# Fitting a nanobody to a phage transcription regulator

A helical tyrosine is the landmark of this binding site, offering both a ring to pack against and a hydroxyl for hydrogen bonds. It belongs to prophage P1 protein 11, a phage transcription regulator from Bacilli.

Target sequence: MNHSELIVNRMYEYMREQNITLNRLADLSGITASTLSNIVNRNSVPKADTLYKICIGLNISLTEFFNFPPYNEVKKD

Starting nanobody: EVQLVESGGGVVQPGGSLRLSCVASRITGRIPMMAWYRQTPGNQRDWLATILNNGNRYYADSVKGRFTVSRDNAKNTVYLQMNSLRPEDTALYYCRDESDDYWGQGTLVTVSS

In silico complex, binder last:
């Protein structure tokens, strides 16, 4: 899985747990629906400030959002 | 606002296959996230699968390897291919636009001998 897929997958997991739509998450995050839709539709990696806003909308910390592999570890060959 | 119509439900024997369809209308642009759920009487709707506009797919563990979600953006249609069906798959199957809170009316799948 590439990084955009990992991020979208994690975001969707929180959305499903909270039973919120993509448009509702955009409202809670203070970002446009098109910004959030583009992250999903174009498989784009969002900037850190956008991720922070999404985490506010999900009511979690950025640390909690990324507390899964590979982001919570340092892999060596 | 989006209208969703499911079809393809029916009666099949255990081990059989069905393909469900969900046609979306009254849309502007592409719907980013489409999902399939199912519901038995007296229970909450269970999430089964989600497909994104770009083709990324997500599955519940209970159906992984047996069900496949796909979409045809030219027809605004999402499909659920259900294989190796079991009696416990008997339910009312819904599609949902996870961009907004819109649901279809459902299509009934009955798996029995």
């Amino acid at each position: 899985m590439n990084h955009s897929e990992l991020i979208v997958n994690r975001m969707y997991e929180y959305m499903r747990e909270q039973n919120i739509t993509l448009n509702r998450l955009a409202d809670l995050s203070g970002i446009t629906a098109s910004t959030l839709s583009n992250i999903v539709n174009r498989n784009s990696v969002p900037k850190a400030d956008t991720l922070y806003k999404i985490c506010i909308g999900l009511n979690i910390s950025l640390t909690e959002f990324f507390n899964f592999p590979p982001y919570n570890e340092v892999k060596k060959d | 606002e989006v209208q969703l119509v499911e079809s393809g439900g029916g009666v099949v024997q255990p081990g059989g296959s069905l393909r469900l369809s969900c046609v979306a209308s009254r849309i502007t642009g592409r719907i980013p996230m489409m999902a399939w759920y199912r519901q038995t009487p007296g229970n909450q709707r269970d999430w089964l699968a989600t497909i994104l506009n770009n083709g990324n797919r997500y599955y519940a563990d209970s159906v992984k390897g047996r069900f496949t979600v796909s979409r045809d953006n030219a027809k605004n249609t999402v499909y659920l291919q259900m294989n190796s069906l079991r009696p416990e798959d008997t339910a009312l199957y819904y599609c949902r636009d996870e961009s907004d809170d819109y649901w279809g009316q459902g299509t009934l799948v009955t798996v029995s001998s």

Every structure and outcome here reflects a computed view of the interface, and none comes from an experiment. Numbering is sequential along each chain and follows no antibody scheme.

At the start, the target's tyrosine, Y12, hydrogen-bonds to binder T50 and E98 and packs against binder M33. In the binder's CDR3 loop, E98 and S99 pair their backbones with target L22 and N23, and D100 also bonds to N23. Binder P32 rests on target L22, V40 and N41, while framework residue W47 covers target R16. Each mutant is made from the best design so far and compared with it.

1. P32R + E98V ranks far lower than the starting design. In CDR1, a long, charged arginine replaces the compact proline lying against target L22, V40 and N41. In CDR3, valine cannot supply glutamate's hydrogen bond to target Y12. The mutant has no reliable placement on the target, and either edit could be responsible.

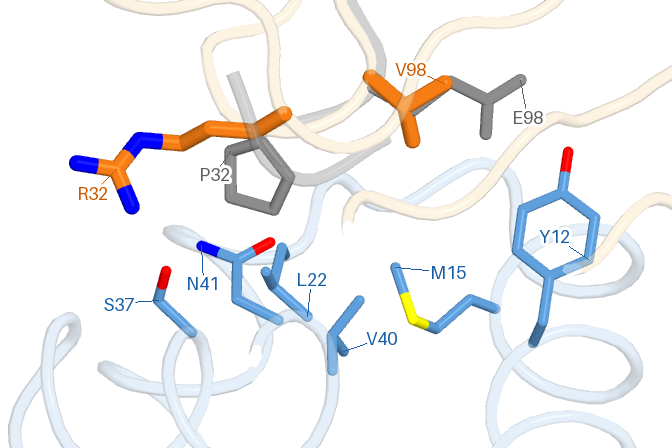
P32R + E98V is laid onto the earlier pose near target Y12, L22, V40 and N41, with old side chains gray, new ones orange and target residues blue. Here and below, any dashes link polar atoms that lie close in one sampled model; a bond that most other predictions lack is treated as absent in the text.

2. N54S scores about level with the starting design and is not kept. This CDR2 asparagine only grazes target N43, and the serine only grazes target V40. Exchanging small polar residues probably matters little when neither is closely engaged.

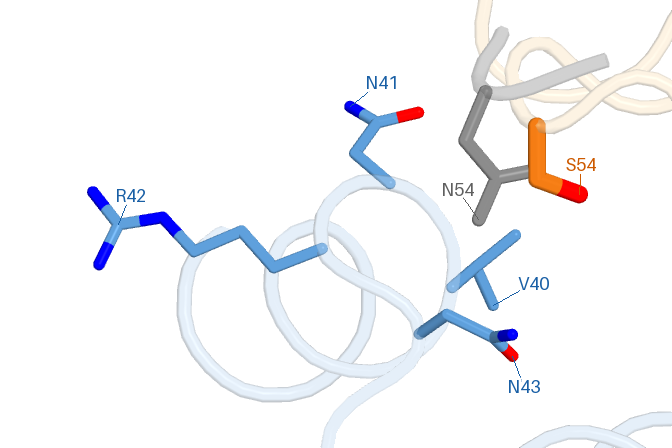
N54S is shown beside target V40, N41, R42 and N43.

3. S99D is predicted to destabilize the complex greatly. Serine bonds to target N23 through its backbone, which aspartate could do in principle, yet the binding arrangement becomes uncertain. The added bulk or charge may keep CDR3 from lying close to the target's backbone.

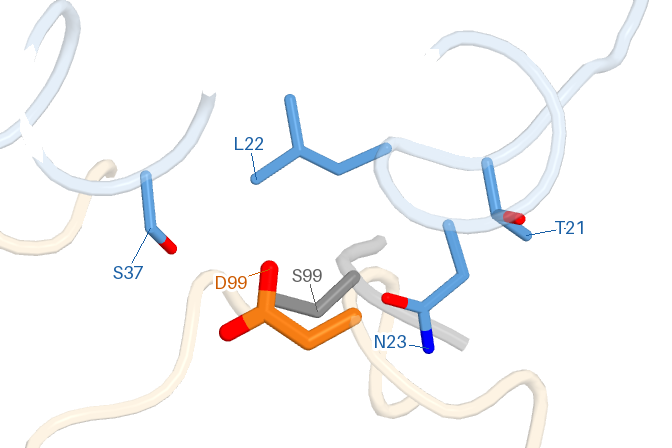
S99D appears with target T21, L22, N23 and S37.

4. With N53G + D101K, predicted affinity is much lower. N53 in CDR2 only brushes target N41, and D101 in CDR3 has no consistent partner, so lost contacts hardly explain why the mutant finds no clear position. Glycine's flexibility or the reversed charge might disturb the loops.

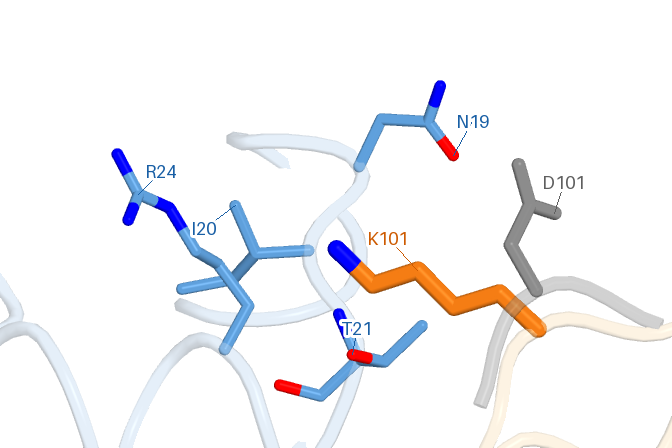
D101K is overlaid on the earlier pose near target N19, I20, T21 and R24.

5. A35T scores far below the starting design. This alanine at the end of CDR1 makes no lasting contact with the target, but with threonine the docking is unresolved. The contacts offer no explanation, though a branched side chain could crowd neighboring binder residues.

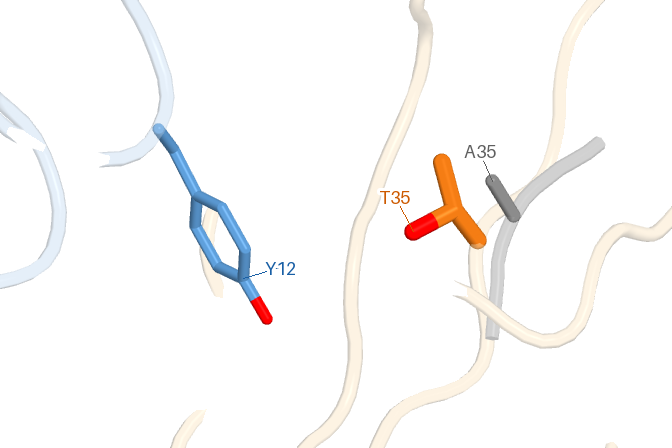
A35T is drawn with target Y12.

6. D100T is inferior by the score. The CDR3 aspartate hydrogen-bonds to target N23, whereas the threonine mutant cannot be placed well enough to assign contacts. Threonine branches next to the backbone, which may not suit the shape of this loop.

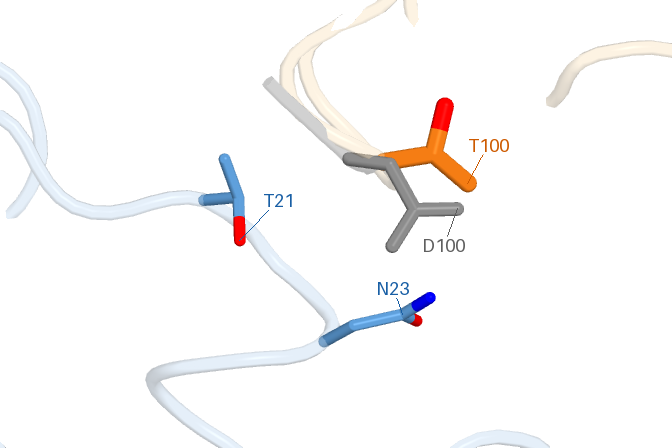
D100T is shown next to target T21 and N23.

7. S99I ranks lower than the starting design. A bulky hydrophobic residue replaces the serine whose backbone pairs with target N23, and no dependable binding mode emerges. Taken with S99D, this suggests that the position favors a small side chain, even though its bonds come from the backbone.

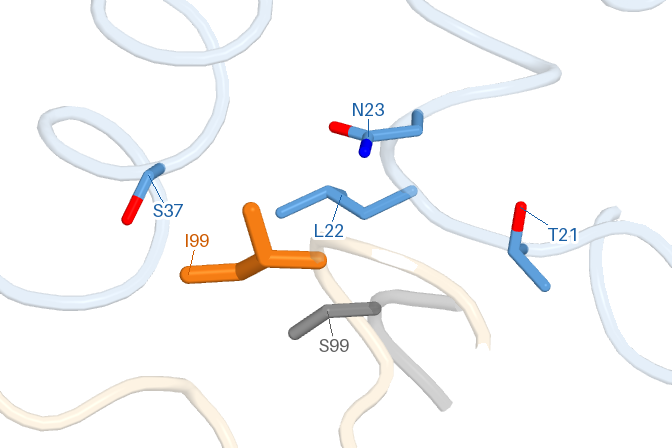
S99I appears among target T21, L22, N23 and S37.

8. Y58G + D101F is predicted to destabilize the complex severely. Glycine removes a CDR2 ring that lightly touches target N9, while phenylalanine puts a hydrophobic ring at a CDR3 position with no steady partner. The resulting pose is uncertain, and the two effects cannot be separated.

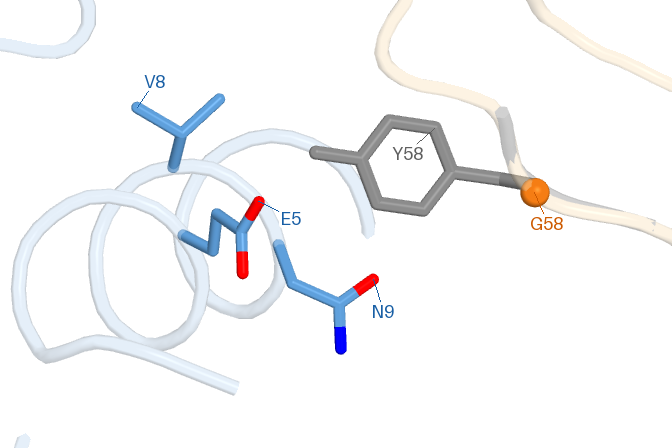
Y58G is laid onto the earlier pose beside target E5, V8 and N9.

9. Y58V + S99I scores far below the starting design. A short, branched valine replaces the tyrosine near target N9, and isoleucine again occupies the position that pairs with target N23. No trustworthy pose results. S99I alone costs less, so valine probably adds to the damage.

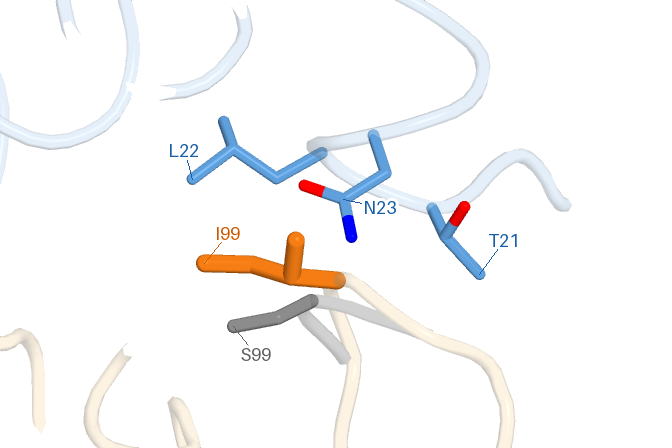
S99I is superimposed on the earlier pose with target T21, L22 and N23.

10. Y58M ranks higher and becomes the best design so far. Where tyrosine only skims target N9, methionine packs against both N9 and Y12. Nearby in CDR2, N53 gains a hydrogen bond to target N41, and N54 settles against target N43. A flexible, nonpolar chain seems to follow the helix surface better than a rigid ring does.

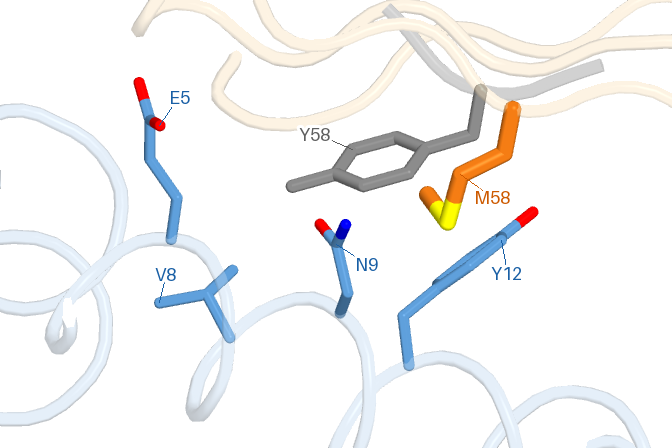
Y58M is shown with target E5, V8, N9 and Y12.

11. For N53Q + R96L, predicted affinity is far lower than for the Y58M design. The longer glutamine still lies against target N41 but loses the hydrogen bond, and leucine in CDR3 gives up arginine's faint contact with target N19 and T21. The nanobody shifts: its E98 gains a backbone bond to target N23, but its P32 leaves target L22, V40 and N41. That lost packing may explain the drop, whichever edit causes it.

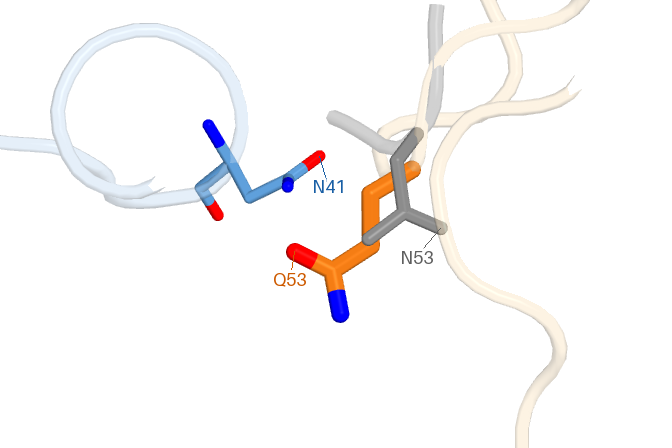
N53Q is drawn beside target N41.

12. D100K leaves predicted affinity about the same and is not carried forward. Aspartate's hydrogen bond to target N23 gives way to glancing lysine contacts with target T21 and N23. Neither that bond nor the negative charge seems essential, so the trouble with D100T more likely lies in threonine's shape.

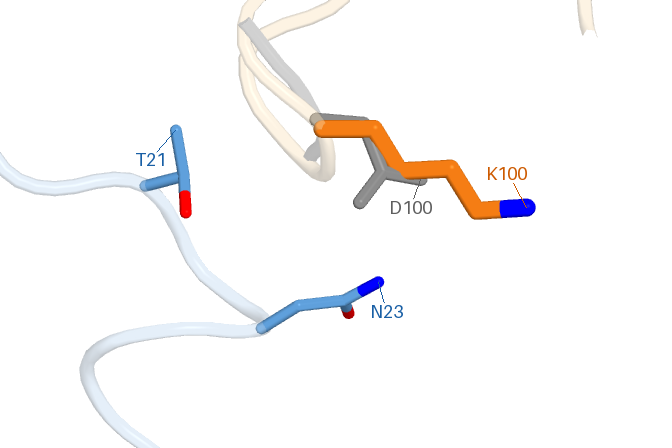
D100K appears alongside target T21 and N23.

13. M58V + D100H is far inferior by the score. Valine is probably too short to match methionine's packing against target N9 and Y12, and histidine replaces the aspartate bonded to target N23. The mutant's position is unclear. Both mutants with V58 fare badly, but neither tests it alone.

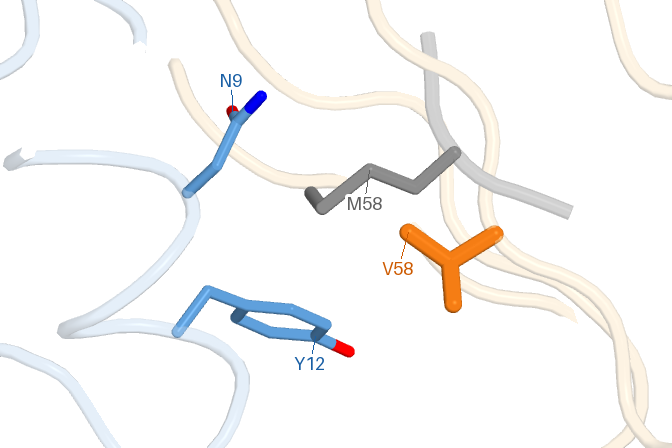
M58V is shown near target N9 and Y12.

14. E98Q + D101H ranks far below the best design so far. E98 packs against target Y12 and hydrogen-bonds to it while pairing backbones with target L22, whereas D101 only just reaches target T21. The mutant has no convincing pose. Neutral glutamine may be a weaker partner for the tyrosine hydroxyl, although histidine could share the blame.

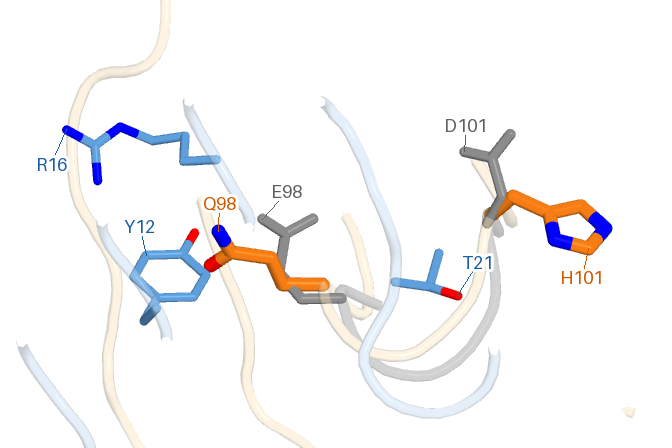
E98Q + D101H is overlaid on the earlier pose with target Y12, R16 and T21.

15. T50R + N53R is predicted to destabilize the complex strongly. Both original CDR2 residues are short and polar, with T50 packed and hydrogen-bonded to target Y12, and N53 likewise to target N41. Arginines may be too large for such close quarters. No clear docking remains, and neither edit can be singled out.

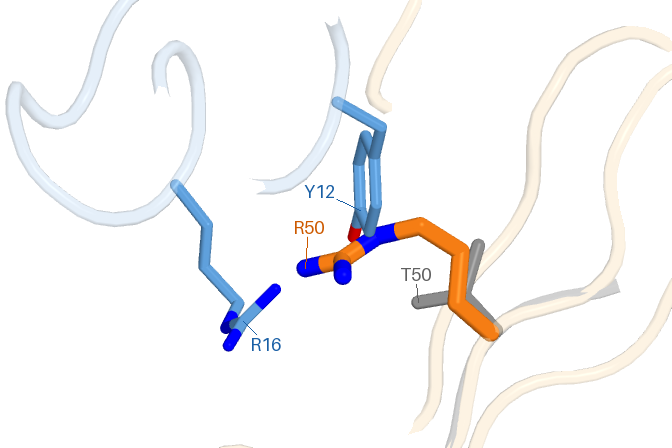
T50R is placed on the earlier pose beside target Y12 and R16.

16. N56D + D100G scores far below the best design so far. N56 in CDR2 hydrogen-bonds to target N9, as D100 does to target N23, but the mutant's contacts cannot be read with confidence. The new aspartate may be repelled by target E5, and glycine may loosen CDR3.

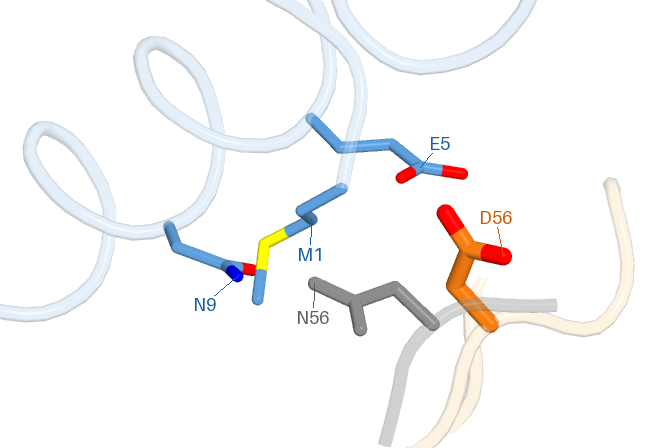
N56D is drawn with target M1, E5 and N9.

17. N56M is predicted to stabilize the complex greatly and joins Y58M in the best design so far. It trades the hydrogen bond to target N9 for packing against target E5 and V8. Binder W47 now packs and hydrogen-bonds with target Y12, and binder N53 adds a backbone bond to target N41. In exchange, binder P32 loosens from target V40 and N41, and binder M33 from target M15. Methionine probably suits the nonpolar surface formed by the valine and the glutamate's carbon chain.

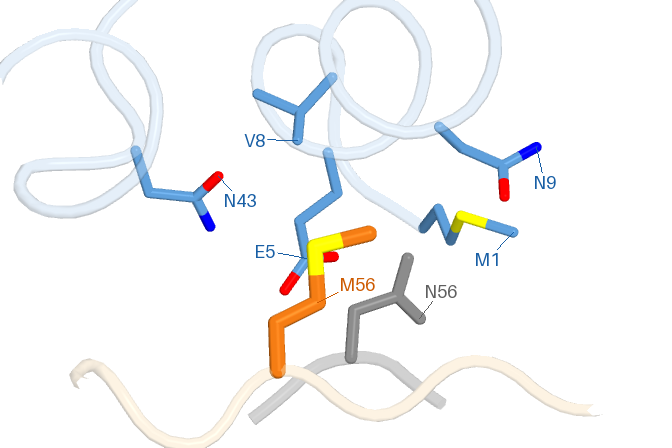
N56M appears with target M1, E5, V8, N9 and N43.

18. I31L + P32I is superior by the score, and both CDR1 edits are kept. By now P32 only brushes target L22, S37 and N41, while isoleucine packs against target S37, V40 and N41. Binder M33 loses packing with target L22, and binder N53 loses its backbone bond to target N41. Position 31 has no steady target contact before or after. The isoleucine's reach is a plausible source of the gain, but leucine may help by shaping the loop.

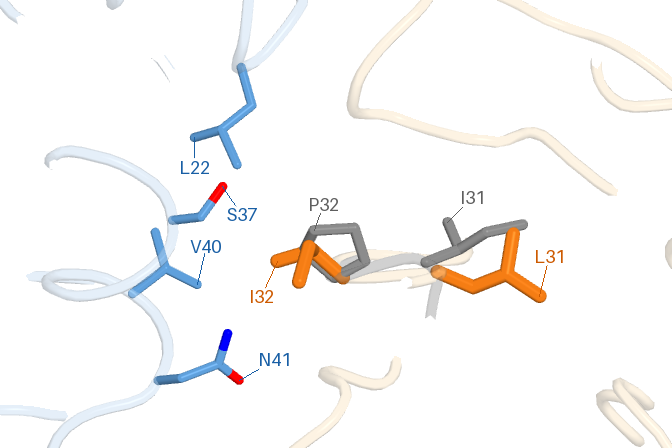
I31L + P32I is shown with target L22, S37, V40 and N41.

The best design overall carries I31L + P32I + N56M + Y58M. It ranks far higher than the start, and its interface is predicted with confidence.

Final sequence: EVQLVESGGGVVQPGGSLRLSCVASRITGRLIMMAWYRQTPGNQRDWLATILNNGMRMYADSVKGRFTVSRDNAKNTVYLQMNSLRPEDTALYYCRDESDDYWGQGTLVTVSS

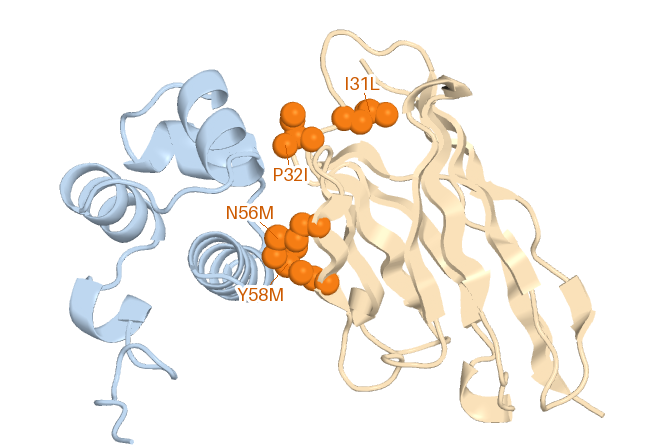
The whole final complex has the target in pale blue and the binder in pale orange, with side chains that differ from the start as orange spheres.

The predictions favor a binder that surrounds target Y12. Binder W47, T50 and E98 both pack against it and hydrogen-bond to it, while M33 and M58 add nonpolar cover. Along the same helix, flexible hydrophobic side chains bring the clearest gains, with binder M56 on target E5 and V8, and M58 on target N9 and Y12. At the target's S37, V40 and N41 patch, the favored design combines aliphatic packing from I32 and L52 with a hydrogen bond from N54 to the backbone of target N41.

In CDR3, the predictions favor keeping the backbone pairing with target L22 and N23, with glutamate at 98 and a small serine at 99. Binder position 100 accepts lysine but does worse with threonine. Larger side chains at 99 and threonine at 35 are best avoided. Loop glycines, arginines at close contacts, aspartate at 56, valine at 58 and replacements for E98 also look risky, though that evidence comes only from paired edits.